# Minibinder swaps against a Rieske 2Fe-2S domain-containing protein

The target was a Rieske 2Fe-2S domain-containing protein from an Anaerolineales bacterium.

Target sequence: MTMWLPAGLTPTQLNADAPTPIDLGGQSLLLLLADDEPMAISRTCPHAAADLTTGDLYRRRITCPKHGYKFDLESGRCLYPADENYRLRRYAVELRAGLIWIQLPDGA

Starting binder sequence: GRSRRDRRVERRAERRAERYTRMVGDALRRLIRNAGFTAEEAIELLREAFEEEFPGLPEALERFLREARRIARQ

Backbone model:
Amino acid sequence: MTMWLPAGLTPTQLNADAPTPIDLGGQSLLLLLADDEPMAISRTCPHAAADLTTGDLYRRRITCPKHGYKFDLESGRCLYPADENYRLRRYAVELRAGLIWIQLPDGA
Amino acid sequence: GRSRRDRRVERRAERRAERYTRMVGDALRRLIRNAGFTAEEAIELLREAFEEEFPGLPEALERFLREARRIARQ
């Protein structure tokens, strides 16, 4: 099951050029802007658990700083290397009264 | 009385409400520290969210508010 939790941030508090790391609901997350859209992903790269905090943001893509894996932020698909099946873990985001809310797992 | 199915649904909602309560601290602190909410405003926002997500659980709401107030005083 999931539940919605407030991140306690507005979109204007996010950096257009870099992810913002937060802990919320027992998860280590990154909030970021993808073409001005707030998005939430796991801080951990699905390939080898590298920290994505310093990953390069370009348009709707993030590049893992350790092994250079590239992921589409909208779908989570691995874009590079082309034949990999790793998926970036993403979390649903809503704006409620101008604040960022994130849908997270509610247990364990 | 309520059916076995209704009681199972209610127990699940109570467990979810208790997990929500345990997770609220980081969000509450960030609302106050980063979004400029007073403690009272942050608690009211979370009360509204709790009631929307967990309707009809007054004892769980009381426990939620007690915990939120405790955290806001820190």
């Amino acid at each position: 099951m999931t539940m919605w939790l407030p991140a306690g941030l507005t979109p204007t508090q996010l950096n257009a050029d870099a992810p913002t790391p937060i802990d919320l609901g027992g998860q280590s997350l990154l909030l970021l802007l993808a073409d001005d859209e707030p998005m939430a992903i796991s801080r951990t790269c699905p390939h080898a658990a590298a920290d994505l905090t310093t990953g390069d943001l370009y348009r709707r893509r993030i590049t893992c700083p350790k092994h250079g894996y590239k992921f589409d932020l909208e779908s989570g698909r691995c874009l590079y290397p082309a034949d990999e099946n790793y998926r970036l873990r993403r979390y649903a985001v809503e704006l409620r009264a101008g604040l960022i809310w994130i849908q997270l797992p509610d247990g364990a | 009385g309520r059916s076995r199915r209704d009681r199972r649904v209610e127990r699940r909602a109570e467990r979810r409400a208790e997990r929500y309560t345990r997770m609220v601290g980081d969000a509450l602190r960030r609302l106050i520290r980063n979004a400029g909410f007073t403690a009272e405003e942050a608690i009211e926002l979370l009360r509204e969210a709790f009631e929307e997500e967990f309707p009809g659980l007054p004892e769980a709401l009381e426990r939620f508010l007690r915990e939120a107030r405790r955290i806001a005083r820190q």

All structures and binding effects described here were predicted by computer, not measured in the laboratory.

## Helix 2 and its flanking loops

The first mutant made the swaps L46W and F54Y in the starting binder, the initial working design. Binder L46, in helix 2, had rested on target P6, while loop residue F54 had grazed target M3. The mutant was predicted to lose affinity and was set aside. It could not be placed reliably on the target, so its contacts were unknown. Tryptophan may have been too bulky beside the proline, though the tyrosine could also have contributed.

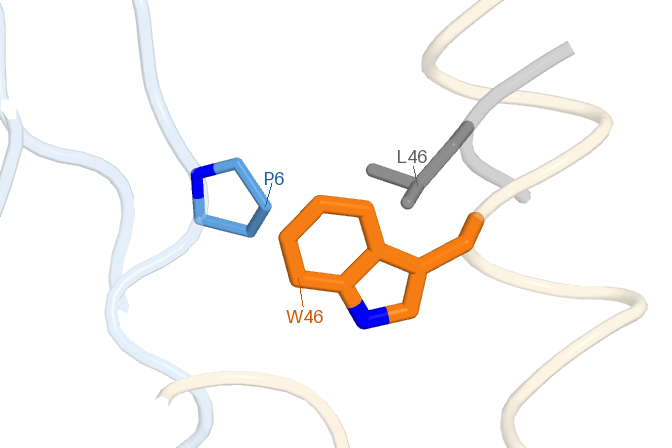
L46W beside target P6, with the old side chain in gray, the new one in orange and the target in blue. Only one of the repeated predictions is pictured each time, with dashes for its possible hydrogen bonds; the discussion ignores those that don't recur across predictions.

F37M changed a loop residue lying against target L99, and E53Q changed a helix 2 residue that brushed target T2. In the predictions this mutant was by far the stronger binder, and it became the working design. M37 kept only a light touch on target L99, but Q53 packed against target W4 and hydrogen-bonded to its backbone. Binder Y20 gained a bond to that backbone too, and binder L31 reached target P6. An amide can donate a hydrogen bond where a carboxylate cannot, which plausibly suited this stretch of strand.

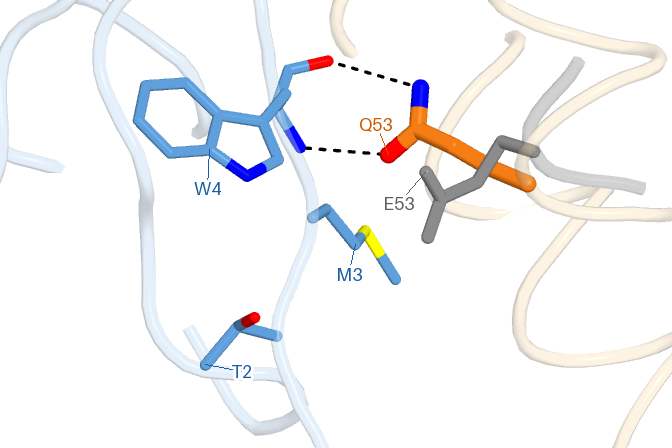
E53Q with target T2, M3 and W4.

Next came Y20R and L45Y. Binder Y20, in helix 1, had covered target M3 and L5 and bonded to the target W4 backbone, while L45, in helix 2, had leaned on target W101. With these swaps included, the binder was expected to fall far short of the working design. No dependable bound structure emerged. Either a charge on a hydrophobic patch or crowding by the larger tyrosine could have been responsible.

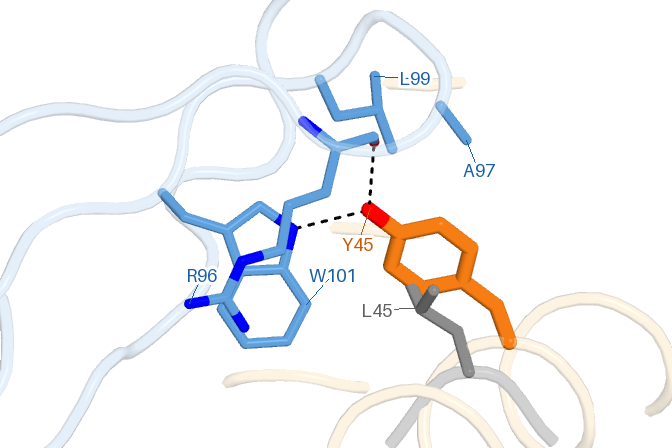
L45Y near target R96, L99 and W101.

## The target strand at W4 and the loop after it

In helix 1, binder R30 had bonded to the backbones of target A7 and D23 and touched target G8. R30W was paired with Q53M, which replaced the glutamine bonded to target W4. Were the pair adopted, the modelled hold on the target would be much weaker. W30 kept the bond to target A7 and lay against target A7, L9 and I22, but lacked the second bond. M53 only skimmed target W4. The added hydrophobic surface apparently could not replace two backbone hydrogen bonds.

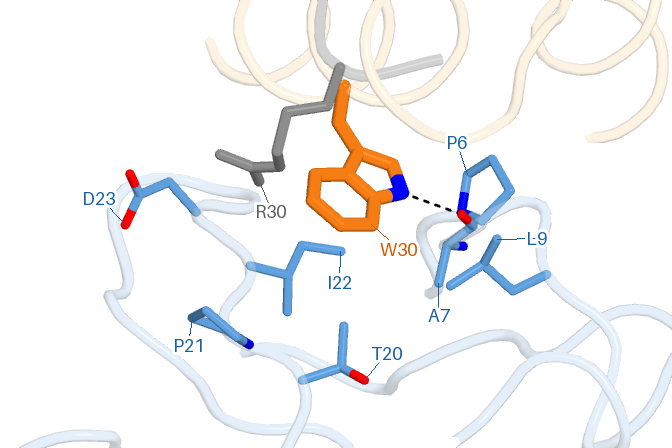
R30W with target A7, L9, I22 and D23, the old binder laid onto the new pose.

E18D altered a helix 1 residue with no lasting target contact, and Q53E put glutamate back at the position bonded to target W4. A large loss of affinity was predicted. D18 also made no lasting contact, E53 merely brushed target T2, M3 and W4, and the bonds from binder positions 20 and 53 to the strand both disappeared. With position 18 away from the interface, the lost amide was the likelier cause.

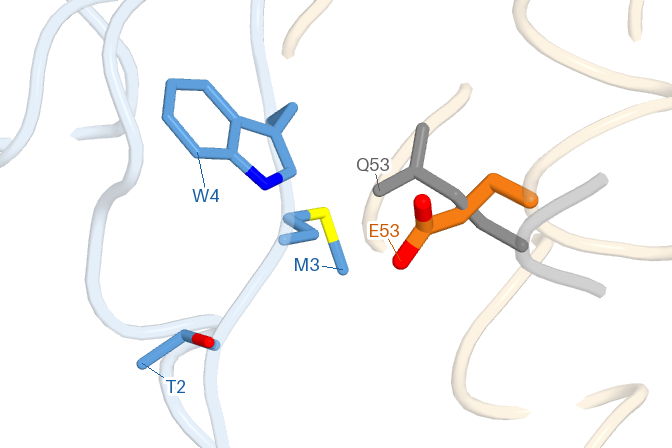
Q53E beside target T2, M3 and W4.

Y20W enlarged the ring that met target M3, W4 and L5, while V24Q replaced a helix 1 valine in light contact with target L5. Against the working design, this mutant was computed to be much the weaker binder. W20 kept the backbone bond and the contact with target M3 but left target L5, and Q24 hardly reached target L5 and P6. Binder M23, R30 and L31 each lost a contact, suggesting that the larger side chains had disturbed the seating of helix 1.

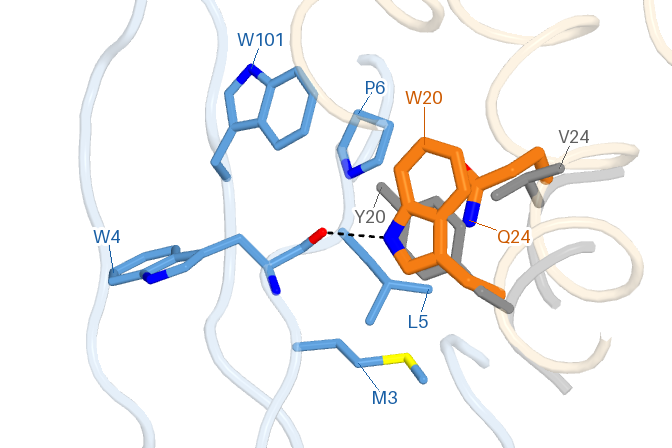
Y20W and V24Q with target M3, W4, L5 and P6.

R16F and A27S both lay in helix 1. R16 had bonded to the target T2 backbone, touched target M3 and formed a salt bridge with target D106, and A27 had sat against target P6. With both included, the binder was predicted to track the working design closely, and neither was carried forward. F16 made no stable contact, and binder Y20 lost its backbone bond, but S27 bonded to the target P6 backbone and binder M23 gained a backbone bond with target G25. The gains may have offset the losses.

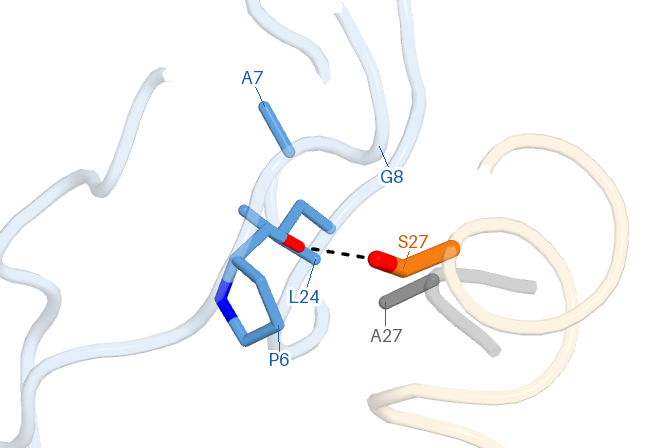
A27S near target P6, A7, G8 and L24.

L31R replaced a helix 1 leucine nestled among target P6, G8 and L99, and L45F replaced the leucine on target W101. Adopting them was expected to loosen the hold on the target greatly. The modelled complex was too uncertain to yield contacts. Burying a charge at binder position 31 would probably have been costly, and a ring at position 45 may have fitted poorly.

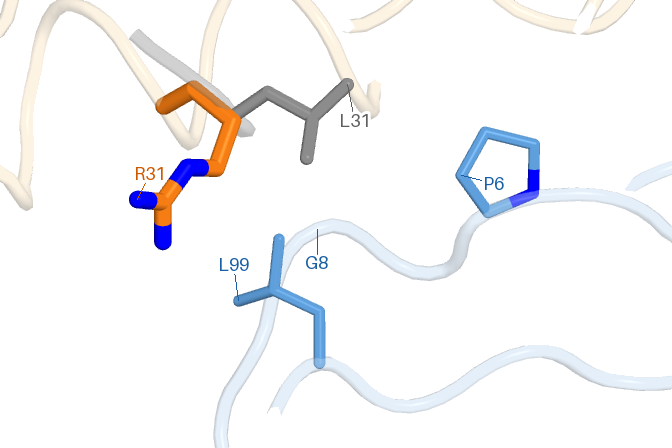
L31R among target P6, G8 and L99.

R16A and R30Q removed two arginines, the first engaging target T2, M3 and D106 and the second target A7, G8 and D23. The mutant was predicted to keep roughly the affinity of the working design, which stayed in place. Binder A16 only grazed target M3, and Q30 retained just the bond to the target D23 backbone, while binder D26 came to rest on that same residue. Neither arginine's charge seemed essential.

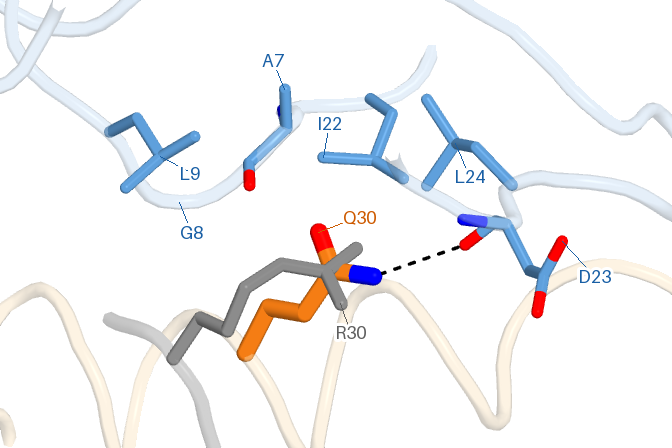
R30Q with target A7, G8 and D23.

V24A trimmed the valine that skimmed target L5, and R30N shortened the residue bridging the backbones of target A7 and D23. Compared with the working design, this was probably the stronger binder according to the predictions, and both swaps were carried forward. A24 still skimmed target L5, while N30 kept both bonds and lay against target I22. Binder D26 gained contact with target D23, and binder L45 with target P6. Asparagine may have made the same bonds with less flexibility to give up, although alanine's share could not be separated.

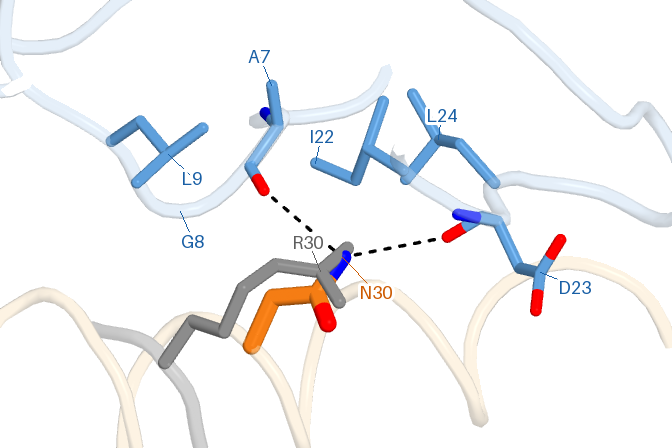
R30N with target A7, I22 and D23.

## Around target M1, M3 and D106

Q53E and F54M changed the glutamine bonded to the target W4 backbone and the phenylalanine that now rested on target M3. As long as they were present, the binder was expected to underperform the new working design by a wide margin. Both new side chains lay against target M3, but binder positions 16, 20 and 53 all lost their bonds to the strand. As in the earlier glutamate mutant, the lack of a donor at position 53 was a likely reason.

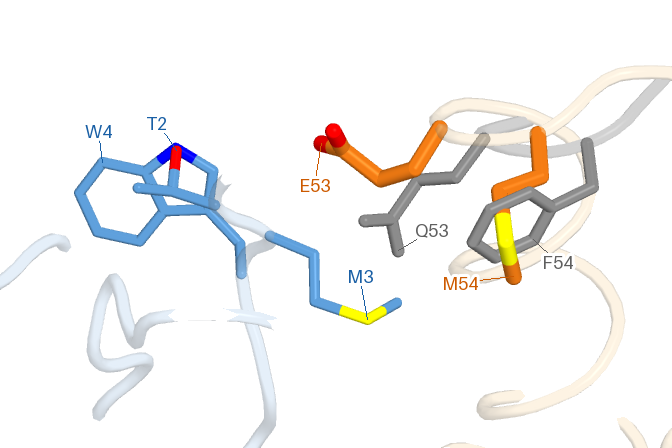
Q53E and F54M beside target T2, M3 and W4.

R12Y replaced a helix 1 arginine touching target M1, and F54R replaced the ring on target M3. Had they been adopted, the target would have been held more weakly, by prediction. Y12 had no lasting contact. R54 stayed on target M3 and formed a salt bridge with target D106, while binder R16 lost its own bridge and its bond to target T2. The new arginine may simply have displaced an existing partner.

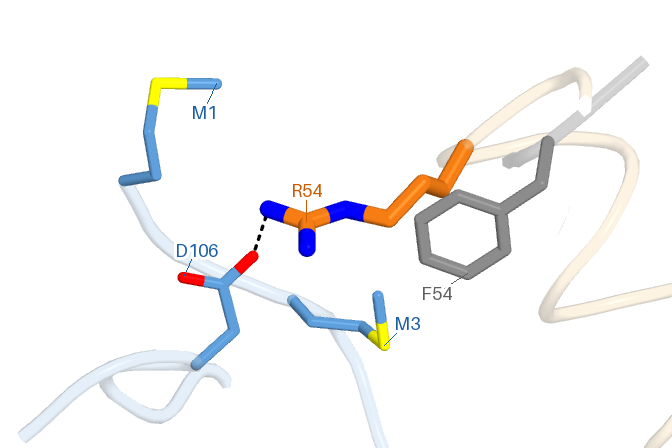
F54R with target M1, M3 and D106.

Another mutant combined R16H and Y20D. R16 had engaged target M1, T2 and D106, and Y20 had spanned target M3, W4 and L5. Predicted affinity fell sharply. Neither new residue kept a stable contact, and binder N30 lost its bond to target A7. Since other mutants had tolerated losing R16, the likelier culprit was the short, charged aspartate facing a hydrophobic patch.

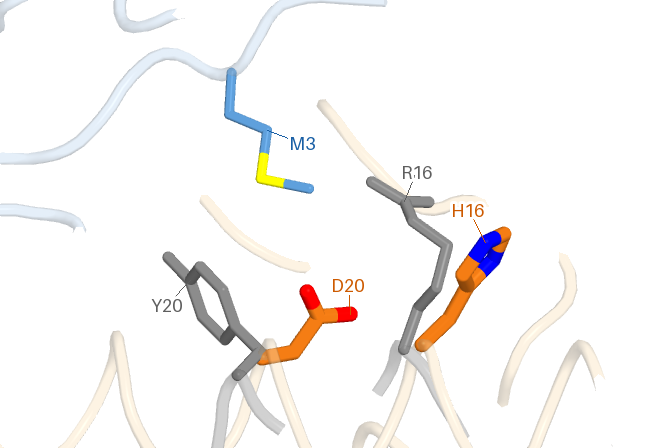
R16H and Y20D near target M3, the old binder laid onto the new pose.

## Along target M1 to G8

R12D reversed the charge of the residue touching target M1, and L31I reshaped the leucine on target P6 and G8. Next to the working design, this mutant was modelled as the weaker binder. D12 lost its contact, whereas I31 kept both partners. Losing the arginine may have mattered, as may isoleucine's poorer fit to a helix, but the contacts did not settle which.

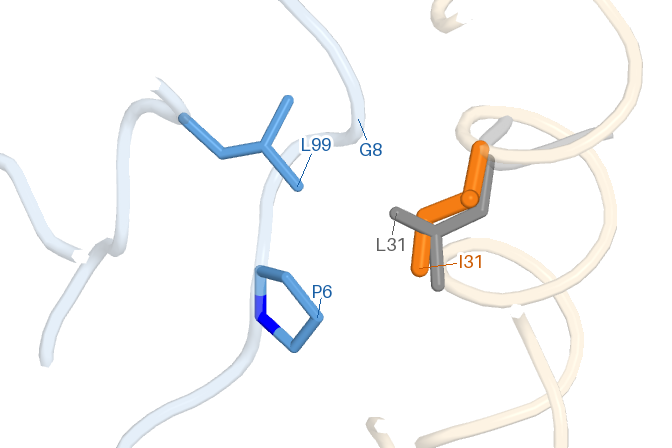
L31I with target P6, G8 and L99.

R12I again replaced the arginine on target M1, alongside Y20L at the tyrosine that covered target M3 and L5 and bonded to target W4. With these included, the binder was predicted to trail the working design. I12 made no persistent contact. L20 preserved both hydrophobic contacts but could not form the hydrogen bond, so it probably filled only part of the tyrosine's role.

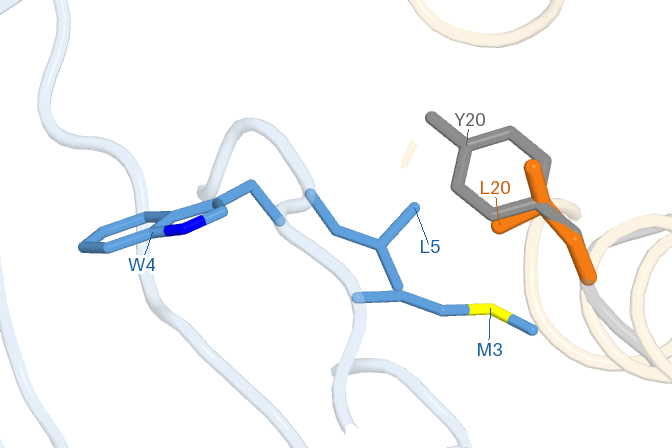
Y20L beside target M3, W4 and L5.

Y20M and Q53W replaced both side chains that bonded to the target W4 backbone. Their adoption was computed to leave the target far more loosely held. M20 touched only target M3, and W53 lay against target M3 and W4, with neither making the bond. Binder R16 also lost its bond to target T2. Hydrophobic contact again appeared a poor substitute for polar pairing with this strand.

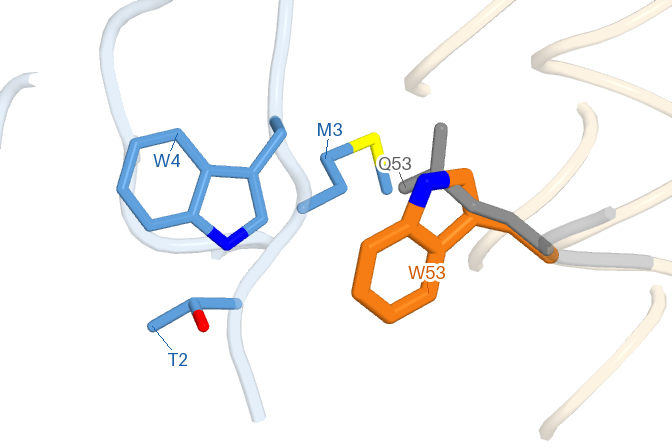
Q53W with target T2, M3 and W4.

A27S, at the alanine against target P6, was also paired with A68L, at a helix 3 position with no lasting target contact. The mutant was predicted to gain affinity and became the working design. S27 kept the packing on target P6 and added a bond to its backbone, and binder Y20 gained contact with target W4. L68 stayed off the interface. The small hydroxyl plausibly helped now that binder R16 was retained, though an indirect effect of L68 could not be excluded.

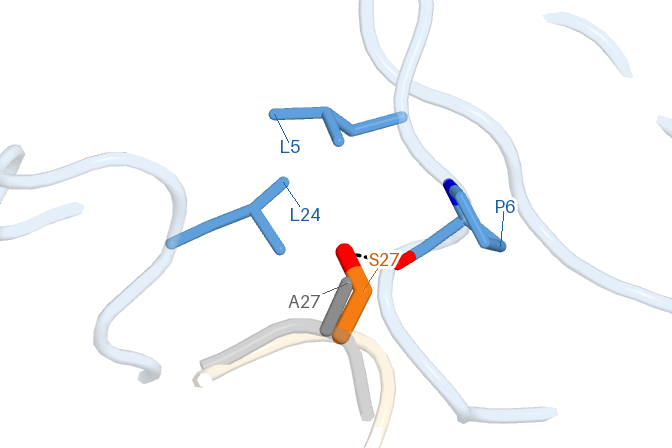
A27S with target L5, P6 and L24.

## The whole interface

The best design overall carried V24A, A27S, R30N, F37M, E53Q and A68L, and was predicted to bind far better than the starting binder.

Final binder sequence: GRSRRDRRVERRAERRAERYTRMAGDSLRNLIRNAGMTAEEAIELLREAFEEQFPGLPEALERFLRELRRIARQ

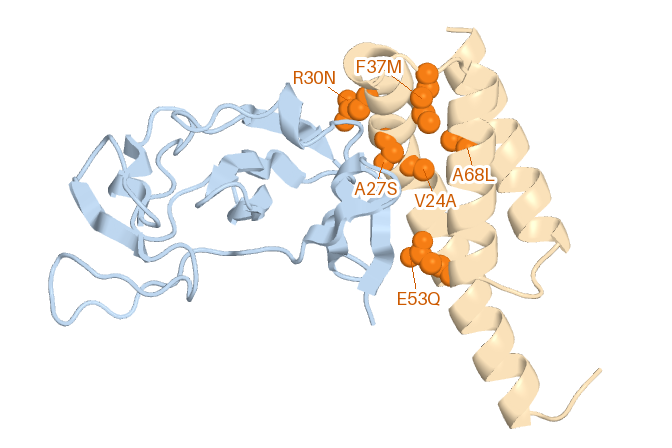
The final complex, with the target in pale blue, the binder in pale orange and side chains that differ from the start as orange spheres.

Because swaps always came in pairs, preferences at single positions remained inferences. Overall, the predictions favored neutral side chains that hydrogen-bonded to the target's backbone: binder Q53 and Y20 to target W4, binder S27 to target P6, and binder N30 to target A7 and D23.

Around those bonds they favored hydrophobic packing, with binder Y20 and M23 over target M3 and L5, binder F54 on target M3, leucines at binder positions 31, 45 and 46 around target P6, and binder L45 and A49 on target W101. A small residue seemed to suit binder position 24. Binder R16 and R19 paired with target D106, although R16 appeared replaceable. Binder R12 seemed worth keeping, since every mutant without it fared worse, even though its contact with target M1 was not evident in the final complex.

The predictions disfavored mutants with glutamate or a hydrophobic residue at binder position 53, any tested replacement of Y20 or F54, aromatic bulk at positions 30, 45 or 46, or arginine at position 31.